# Shaping a small binder to phosphoenolpyruvate--glycerone phosphotransferase

A tyrosine near the end of the target's chain marks our site, where a short tail meets a helical surface of valines, alanines and glycines. The target is phosphoenolpyruvate--glycerone phosphotransferase from the Terrabacteria group, possibly just one domain of it, and the binder has 89 residues. All structures and outcomes here are computed, and none has been confirmed by experiment.

Target sequence: MTQQQDSRRVGIVLVSHSRQVADGVAAMAAGLAGVADAPVAGAGGLPDGSLGTSEERITEAARRVDSGAGVALLADLGSAVLTVKTLLAEGDVLPEPTRLVDAPLVEGAVAAVVTSVGGGDLDAVAAAAEEAYTYRKV

Starting binder: MTDREKALANVLRLARQLAAEYERAPSEAAFQAFLFAYRILERVVRIARRELTEGQPEEQRFVARIARELEELRELVERFQAEEDARNQ

Structure prediction before any mutation:
């Protein structure tokens, strides 16, 4: 028996053109979950820190948060979604399973991380994140 | 505390804070914020109850306590919903 089967959790990767946005949202979601090692990572910006998206950073973050229970990817806008779709189409690059989840980045990240820490599987994490679109602010 | 227990405690605290904010300044937006936290809490409690049916008596007792708190929050959801319905008439 290994400790990993008892501690496996869905990983969450937050994709953004901005490193600061991705890392800030990850930190907020982990803080609300109250867990020091929450399974969430930001994958924002290019490797040199400038604005953009990076397949390498997304792949590294997904591998880092994966523990065998799957990975949920959330994205902010536009070409971040395209970068993720390109990675998913390549096959054998991202952990299996990895799923792009259609959710608002901030509220979706909070719901996803808390649900993952709470023991939810990939379907539950994705559903919790997607539900965040239903809560209007105005 | 387990990580699940920490998350349950934190989300419960957030939900109560948002409920108090609604009572100070009722609005649809404040209600929706409270409902968001309530639904996350409800989901995690449901997951925990399914997964803790065996061999984890301390966590089962903690989750049962959170579930009682969740029932109190459900009553607030119903009351706040009625207040919002009345305001929108």
């Amino acid at each position: 028996m290994t400790q990993q089967q008892d501690s496996r959790r869905v990983g969450i990767v937050l994709v953004s053109h901005s490193r600061q946005v991705a890392d800030g949202v990850a930190a907020m979601a982990a803080g609300l979950a109250g867990v020091a090692d929450a399974p969430v990572a930001g994958a924002g910006g290019l490797p040199d820190g400038s604005l953009g998206t990076s397949e390498e950073r997304i792949t590294e973050a997904a591998r880092r948060v994966d523990s065998g229970a799957g990975v949920a990817l959330l994205a902010d806008l536009g070409s971040a979604v395209l970068t993720v779709k390109t990675l998913l189409a390549e096959g054998d690059v991202l952990p299996e399973p990895t799923r792009l989840v259609d959710a608002p980045l901030v509220e979706g990240a909070v719901a996803a991380v808390v649900t993952s820490v709470g023991g939810g599987d990939l379907d539950a994490v994705a559903a919790a994140a997607e539900e965040a679109y239903t809560y209007r602010k105005v | 505390m387990t990580d699940r227990e920490k998350a349950l405690a934190n989300v419960l605290r957030l939900a109560r804070q948002l409920a108090a904010e609604y009572e100070r300044a009722p609005s649809e937006a404040a209600f929706q914020a409270f409902l968001f936290a309530y639904r996350i809490l409800e989901r995690v409690v449901r997951i925990a109850r399914r997964e803790l049916t065996e061999g984890q008596p301390e966590e089962q007792r903690f989750v049962a306590r959170i579930a009682r708190e969740l029932e109190e929050l459900r009553e607030l959801v119903e009351r706040f919903q009625a207040e919002e319905d009345a305001r929108n008439q």

At the outset, the binder's first helix sets Asp3 against the target's Arg9, Arg4 against Gly118, and Val11 against Val114. Its second helix runs from the target's tail, past Tyr135 and Glu131, to Gly119 and Gly120. Each candidate is made from, and compared with, the best so far, which we call the working design.

## T53G

Could T53G give the binder a tighter hold? No, the predicted hold stays similar. Binder residue 53 lies in a loop and makes no steady target contact as either threonine or glycine, so there is probably little to gain or lose. We keep the starting design.

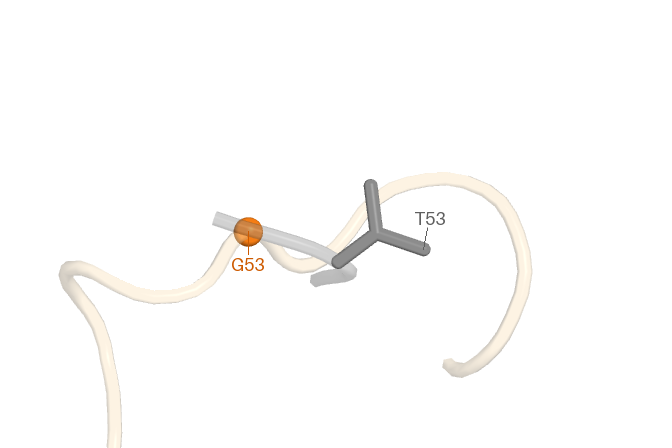
T53G, with no target residue near enough to draw; close-ups show old side chains in gray, new ones in orange and target residues in blue. These views use one predicted model apiece and draw its polar contacts as dashes; only those that persist from model to model count as bonds in the text.

## Q32H

Is Q32H bad news for binding? No, predicted binding rises. On the binder's second helix, Gln32 only grazes the target's Thr134, Tyr135 and Arg136. Histidine rests against Tyr135 and Arg136 and hydrogen-bonds to the Arg136 backbone. A compact ring with polar nitrogens seems well suited to doing both jobs. Q32H enters the working design.

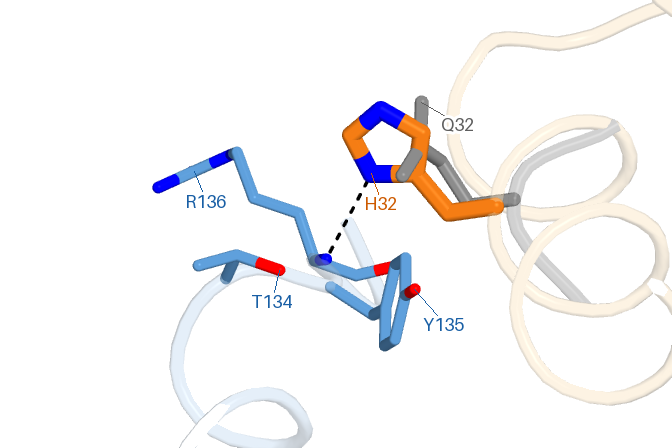
Q32H beside the target's Thr134, Tyr135 and Arg136.

## D3M and R43E

If we introduce D3M and R43E, does binding go down? Yes, it is predicted to drop. Binder Met3 lies against the target's Val35, Asp37 and Val117, removing the like-charge pairing with Asp37 but also the salt bridge to Arg9. Binder Arg43 packs on the target's Thr115 and Ala128 and pairs with Glu131, whereas glutamate merely brushes Ala124. Either lost salt bridge could matter, and neither mutation stays.

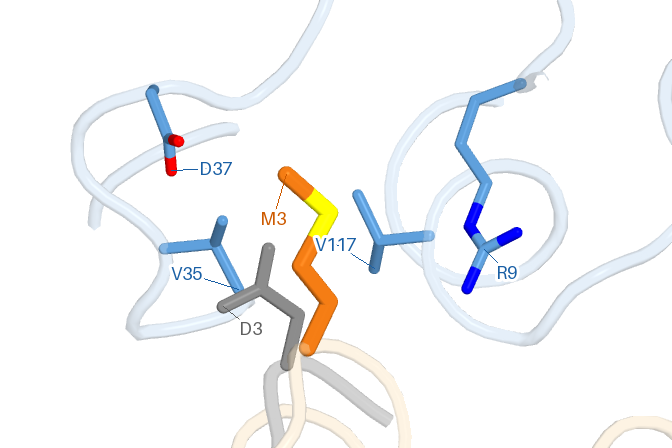
D3M among the target's Arg9, Val35, Asp37 and Val117.

## E51Q

Does binding survive E51Q intact? Yes, and the prediction improves. Late in the binder's second helix, Glu51 hardly reaches the target's Gly119, while glutamine hydrogen-bonds to its backbone. An amide can donate a hydrogen bond where a charged carboxylate cannot, which may explain the gain. E51Q joins Q32H in the working design.

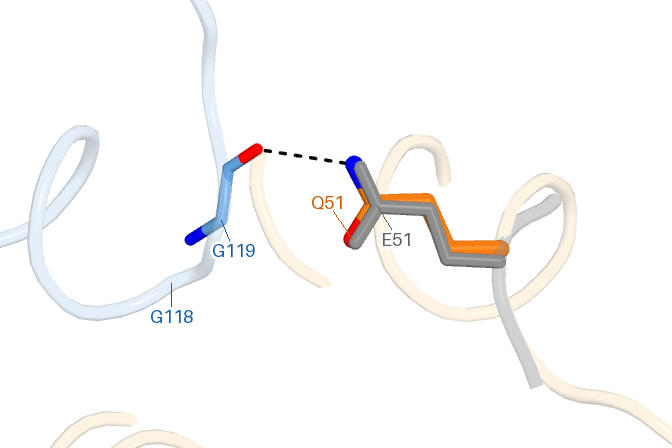
E51Q near the target's Gly118 and Gly119.

## R4Y and L35V

Could R4Y with L35V tighten the hold? No, the predicted hold is far looser. Binder Tyr4 still touches the target's Gly118 but lacks arginine's hydrogen bond to its backbone. Binder Val35 meets the target's Tyr135, as leucine does, while binder Arg43 loses Thr115. The missing hydrogen bond is a suspect, though this pair cannot settle the matter. Both are dropped.

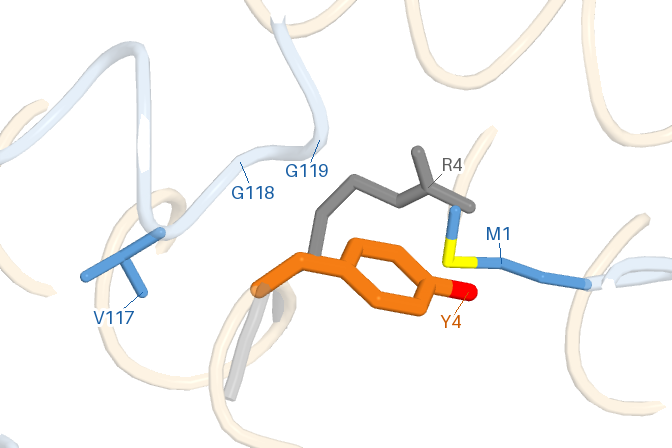
R4Y with the target's Met1, Val117, Gly118 and Gly119.

## L14R and E28K

Do L14R and E28K spell trouble for binding? No, it is predicted to strengthen. Binder residue 14, in the first helix, has no steady target contact before or after. In the second helix, Glu28 skims the target's Val138, whereas lysine lies along Arg136 and Val138 and hydrogen-bonds to the Val138 backbone. Binder Phe36 also picks up the target's Ala111. Lysine's reach and donor group offer a plausible explanation, but the mutations are not tested apart. Both enter the working design.

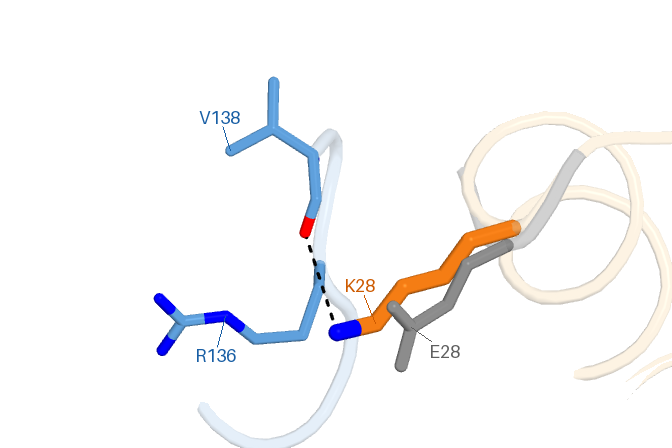
E28K beside the target's Arg136 and Val138.

## H32L and A37L

If we make H32L and A37L, does binding fall? Yes, the predicted fall is steep. The binder's new Leu32 contacts target residues Arg136, Lys137 and Val138, giving up Tyr135 and the backbone hydrogen bond, which leucine's side chain cannot make. Binder residue 37 goes from no steady contact to grazing the target's own Leu32. Binder Lys28, Ala29 and Leu35 all lose contacts with the tail, and gains elsewhere apparently fail to compensate. We keep neither.

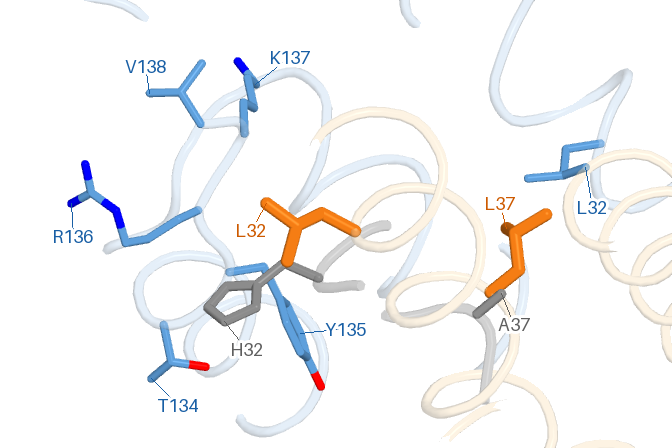
H32L and A37L with the target's Leu32 and Thr134 through Val138.

## K6Y and H32W

Does binding come through K6Y and H32W intact? No, it is predicted to weaken sharply. Binder residue 6 only skims the target's Ala33, Gly34 and Val35 in either form. Binder Trp32 retains the packing on the target's Tyr135 and Arg136 but loses the hydrogen bond. Histidine's size and donor geometry may both matter, although each replacement comes with another mutation. The working design stands.

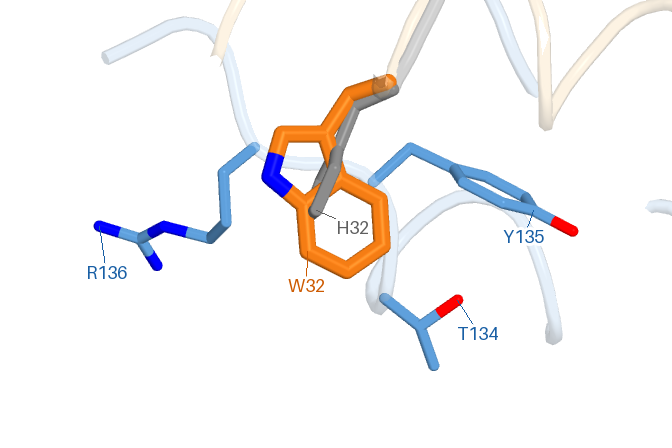
H32W against the target's Thr134, Tyr135 and Arg136.

## R4M

Could R4M strengthen the grip? No, the modelled grip is much weaker. Methionine is long and flexible like arginine and still lies on the target's Gly118, but it has neither the charge nor a donor for that backbone. Farther away, binder Lys28 and Phe36 lose packing on the target's Val138 and Val110. This lone mutation suggests that Arg4's polar tip matters, and arginine stays.

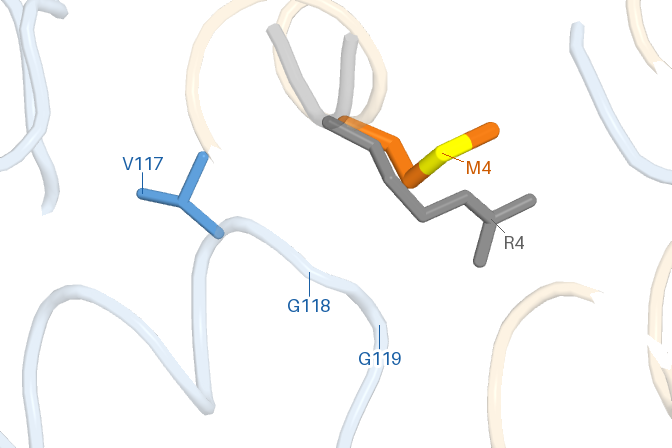
R4M near the target's Val117, Gly118 and Gly119.

## D3T and R43E

Are D3T and R43E bad news? Yes, predicted binding suffers badly. Binder Thr3 touches the target's Val35 and Val117 but gives up the salt bridge to Arg9. Binder Glu43 again just brushes the target's Ala124, abandoning Thr115, Ala127, Ala128 and Glu131. A negative charge near Glu131 is probably unwelcome, though position 3 may share the blame. Both are discarded.

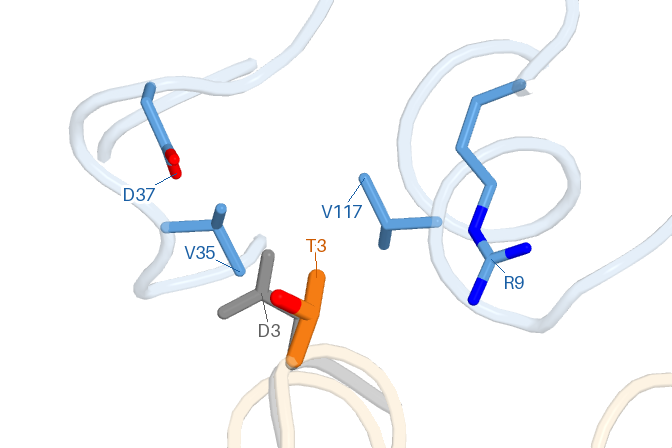
D3T among the target's Arg9, Val35, Asp37 and Val117.

## R4H

If we introduce R4H, does binding go down? Yes, by a wide margin in the prediction. Histidine contacts the target's Gly118 without hydrogen-bonding to its backbone, and binder Lys28 loses its packing on the tail. Histidine can be a donor, so arginine's reach or charge seems to count as well. We retain Arg4.

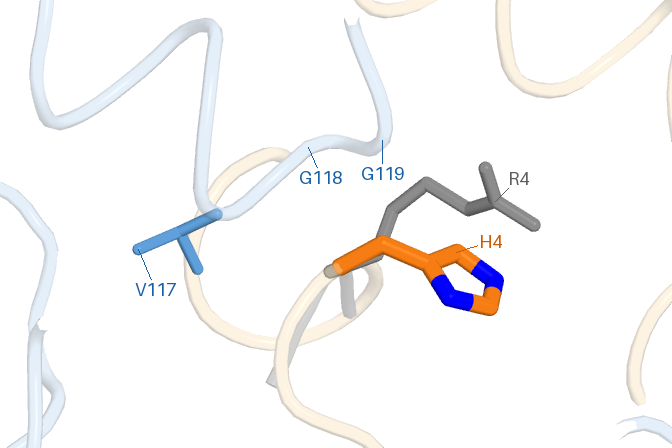
R4H near the target's Val117, Gly118 and Gly119.

## R43F

Does binding survive R43F? No, it is predicted to be far weaker, and the binder can no longer be placed reliably. Binder Arg43 lays its chain across the target's Thr115, Ala127 and Ala128 and ends in a salt bridge to Glu131. A rigid, uncharged ring presumably cannot fill both roles. Arg43 stays.

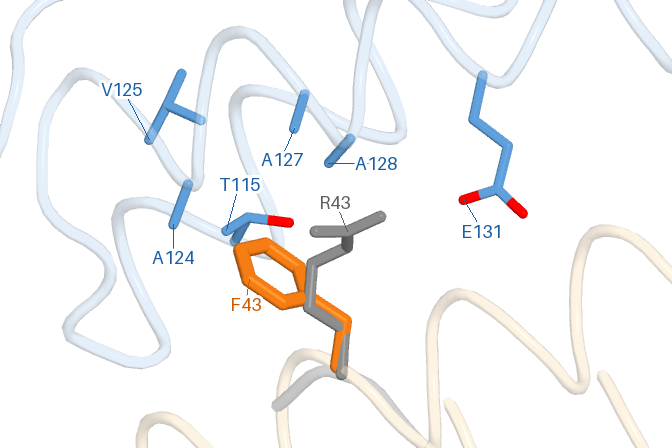
R43F laid onto the earlier pose, with the target's Thr115, Ala124, Ala127, Ala128 and Glu131.

## V11H and V44Y

Could V11H and V44Y secure a firmer hold? No, the predicted hold is far poorer, with no trustworthy arrangement of the complex. Both binder valines rest on the target's Val114, and Val44 also meets Gly118. Larger, more polar rings may crowd this close hydrophobic fit, but we cannot say which is responsible. Both valines remain.

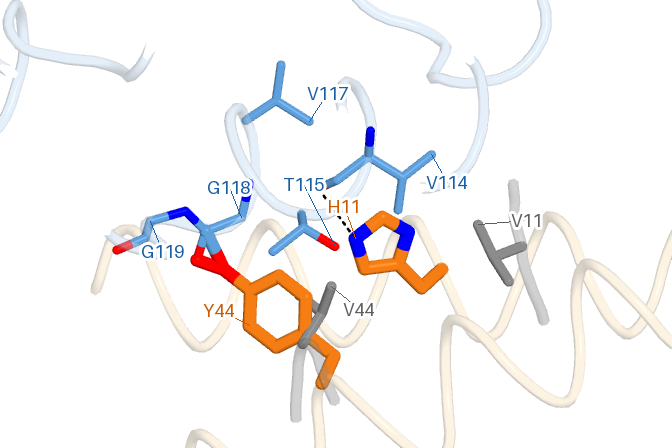
V11H and V44Y around the target's Val114, Thr115, Val117, Gly118 and Gly119.

## I47V

Does I47V harm binding? Yes, predicted binding suffers greatly. Binder Ile47 covers the target's Gly119 and Gly120, while valine, one carbon shorter, reaches only Gly119. Glycines have no side chain to offer, so the binder probably has to supply the bulk. Contacts also shift at the distant tail, where binder His32 leaves the target's Tyr135. Isoleucine is kept.

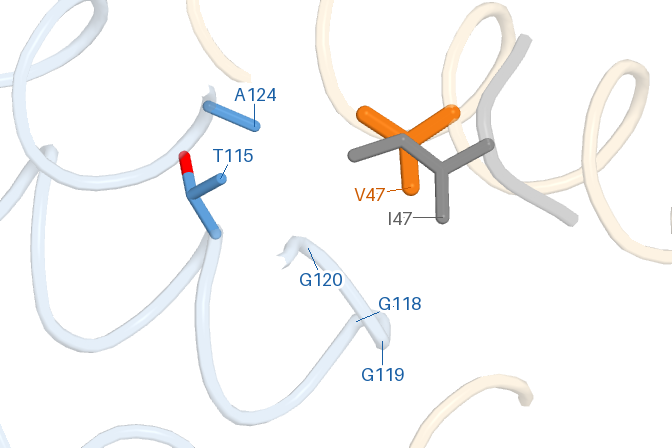
I47V with the target's Thr115, Gly118, Gly119, Gly120 and Ala124.

## L35N and R39T

If we bring in L35N and R39T, does binding decline? Yes, it is expected to drop heavily. Binder Asn35 still touches the target's Tyr135, but offers the ring a more polar surface than leucine. Binder Thr39 exchanges arginine's salt bridge with the target's Glu131 for a hydrogen bond to Tyr135. That new bond apparently cannot cover the combined losses, and neither mutation carries forward.

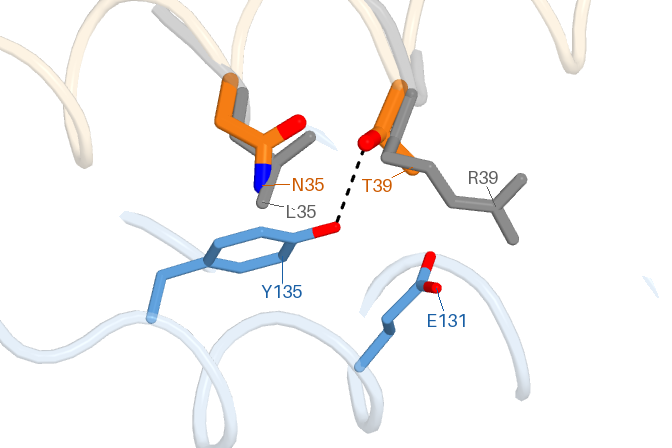
L35N and R39T beside the target's Glu131 and Tyr135.

## R39A and R43I

Can binding withstand R39A and R43I? No, the prediction is far worse and yields no dependable placement. Both binder arginines form salt bridges with the target's Glu131, and neither alanine nor isoleucine can. Leaving that glutamate without these partners is a likely cause. We keep both arginines.

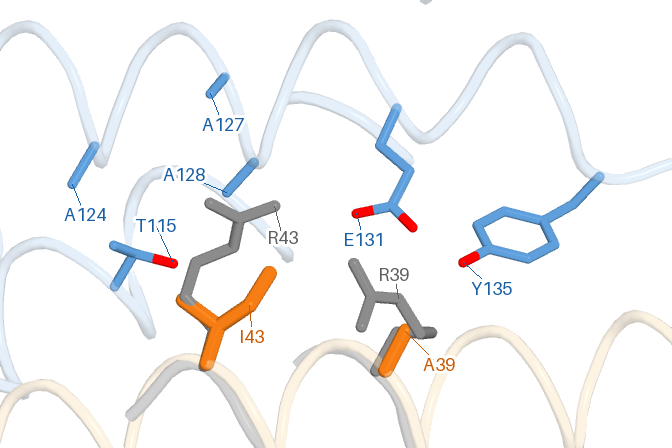
R39A and R43I laid onto the earlier pose, with the target's Thr115, Ala128, Glu131 and Tyr135.

## V11L

Could V11L give a tighter hold? No, the computed hold is looser. Binder Val11 sits against the target's Val114, yet the larger leucine scarcely touches it, and binder Arg43 slips off the target's Thr115. Both side chains are hydrophobic, so shape seems to be the issue. Valine stays.

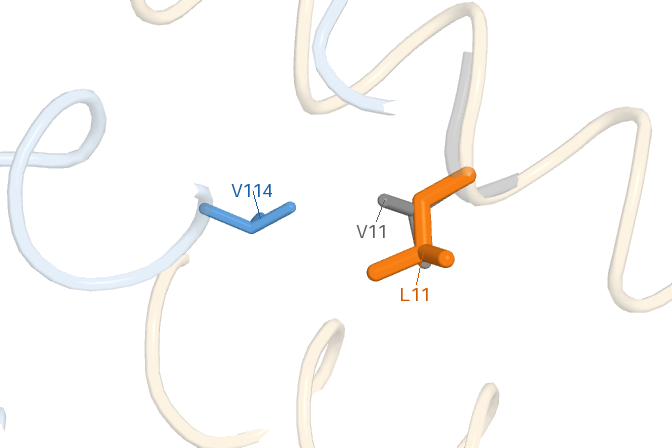
V11L beside the target's Val114.

## R4S

Is R4S bad news for binding? Yes, predicted binding falls a long way. Serine touches the target's Gly118, but its short side chain makes no hydrogen bond to that backbone, and several contacts with the tail disappear. Every replacement for binder Arg4 loses this bond, which supports its importance. The working design is unchanged.

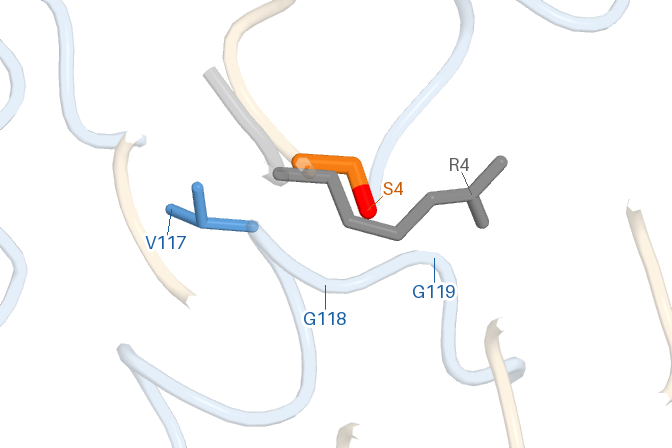
R4S near the target's Val117, Gly118 and Gly119.

## A7W

If we introduce A7W, does binding go down? Yes, sharply in the prediction, and the binder's position becomes uncertain. Ala7, on the binder's first helix, lightly touches the target's Ala33, Val114 and Val117. The gap there is probably too small for tryptophan, and alanine stays.

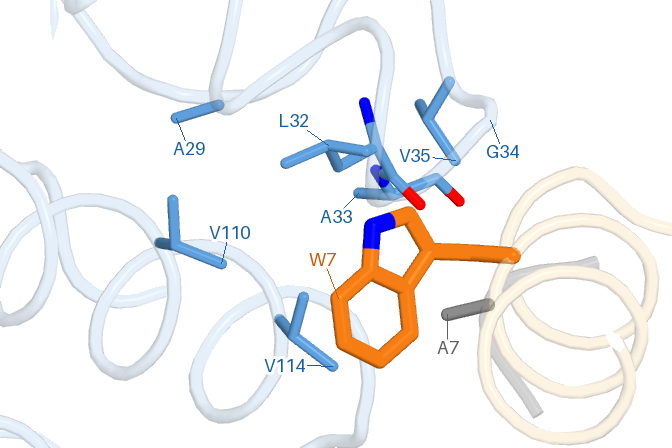
A7W laid onto the earlier pose, with the target's Leu32, Ala33, Val35, Val110 and Val114.

## What this target wants

The best design carries L14R, E28K, Q32H and E51Q. It is predicted to bind far better than the start, with a confidently modelled interface.

Final binder: MTDREKALANVLRRARQLAAEYERAPSKAAFHAFLFAYRILERVVRIARRQLTEGQPEEQRFVARIARELEELRELVERFQAEEDARNQ

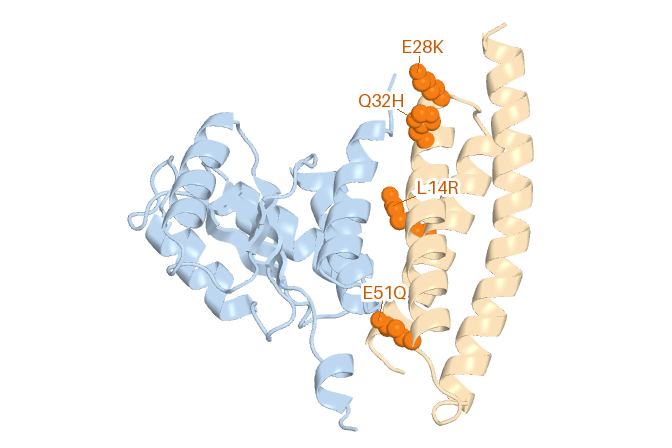
The whole final complex, with the target pale blue, the binder pale orange and side chains that differ from the start as orange spheres.

The predictions favor hydrogen bonds to the target's backbone around the edges of the site: binder Arg4 to Gly118, Gln51 to Gly119, His32 to Arg136 and, less certainly because it arrives with L14R, Lys28 to Val138. They also favor long, positive side chains at binder positions 39 and 43 facing the target's Glu131, with the clearest evidence for Arg43. Binder Asp3 keeps its salt bridge to the target's Arg9, though it is never tested alone.

In the middle, the predictions favor hydrophobic side chains of closely matched size: alanine at binder position 7, valines at 11 and 44 against the target's Val114, and isoleucine at 47 over the glycines. Binder Leu35, Phe36 and Ile40 complete the packing from the target's Tyr135 to Val114, although the last two are never varied. The changes to avoid, on these predictions, are putting bulky rings into that close fit, shortening Ile47, removing the positive charges facing Glu131, and giving up a backbone hydrogen bond for packing alone.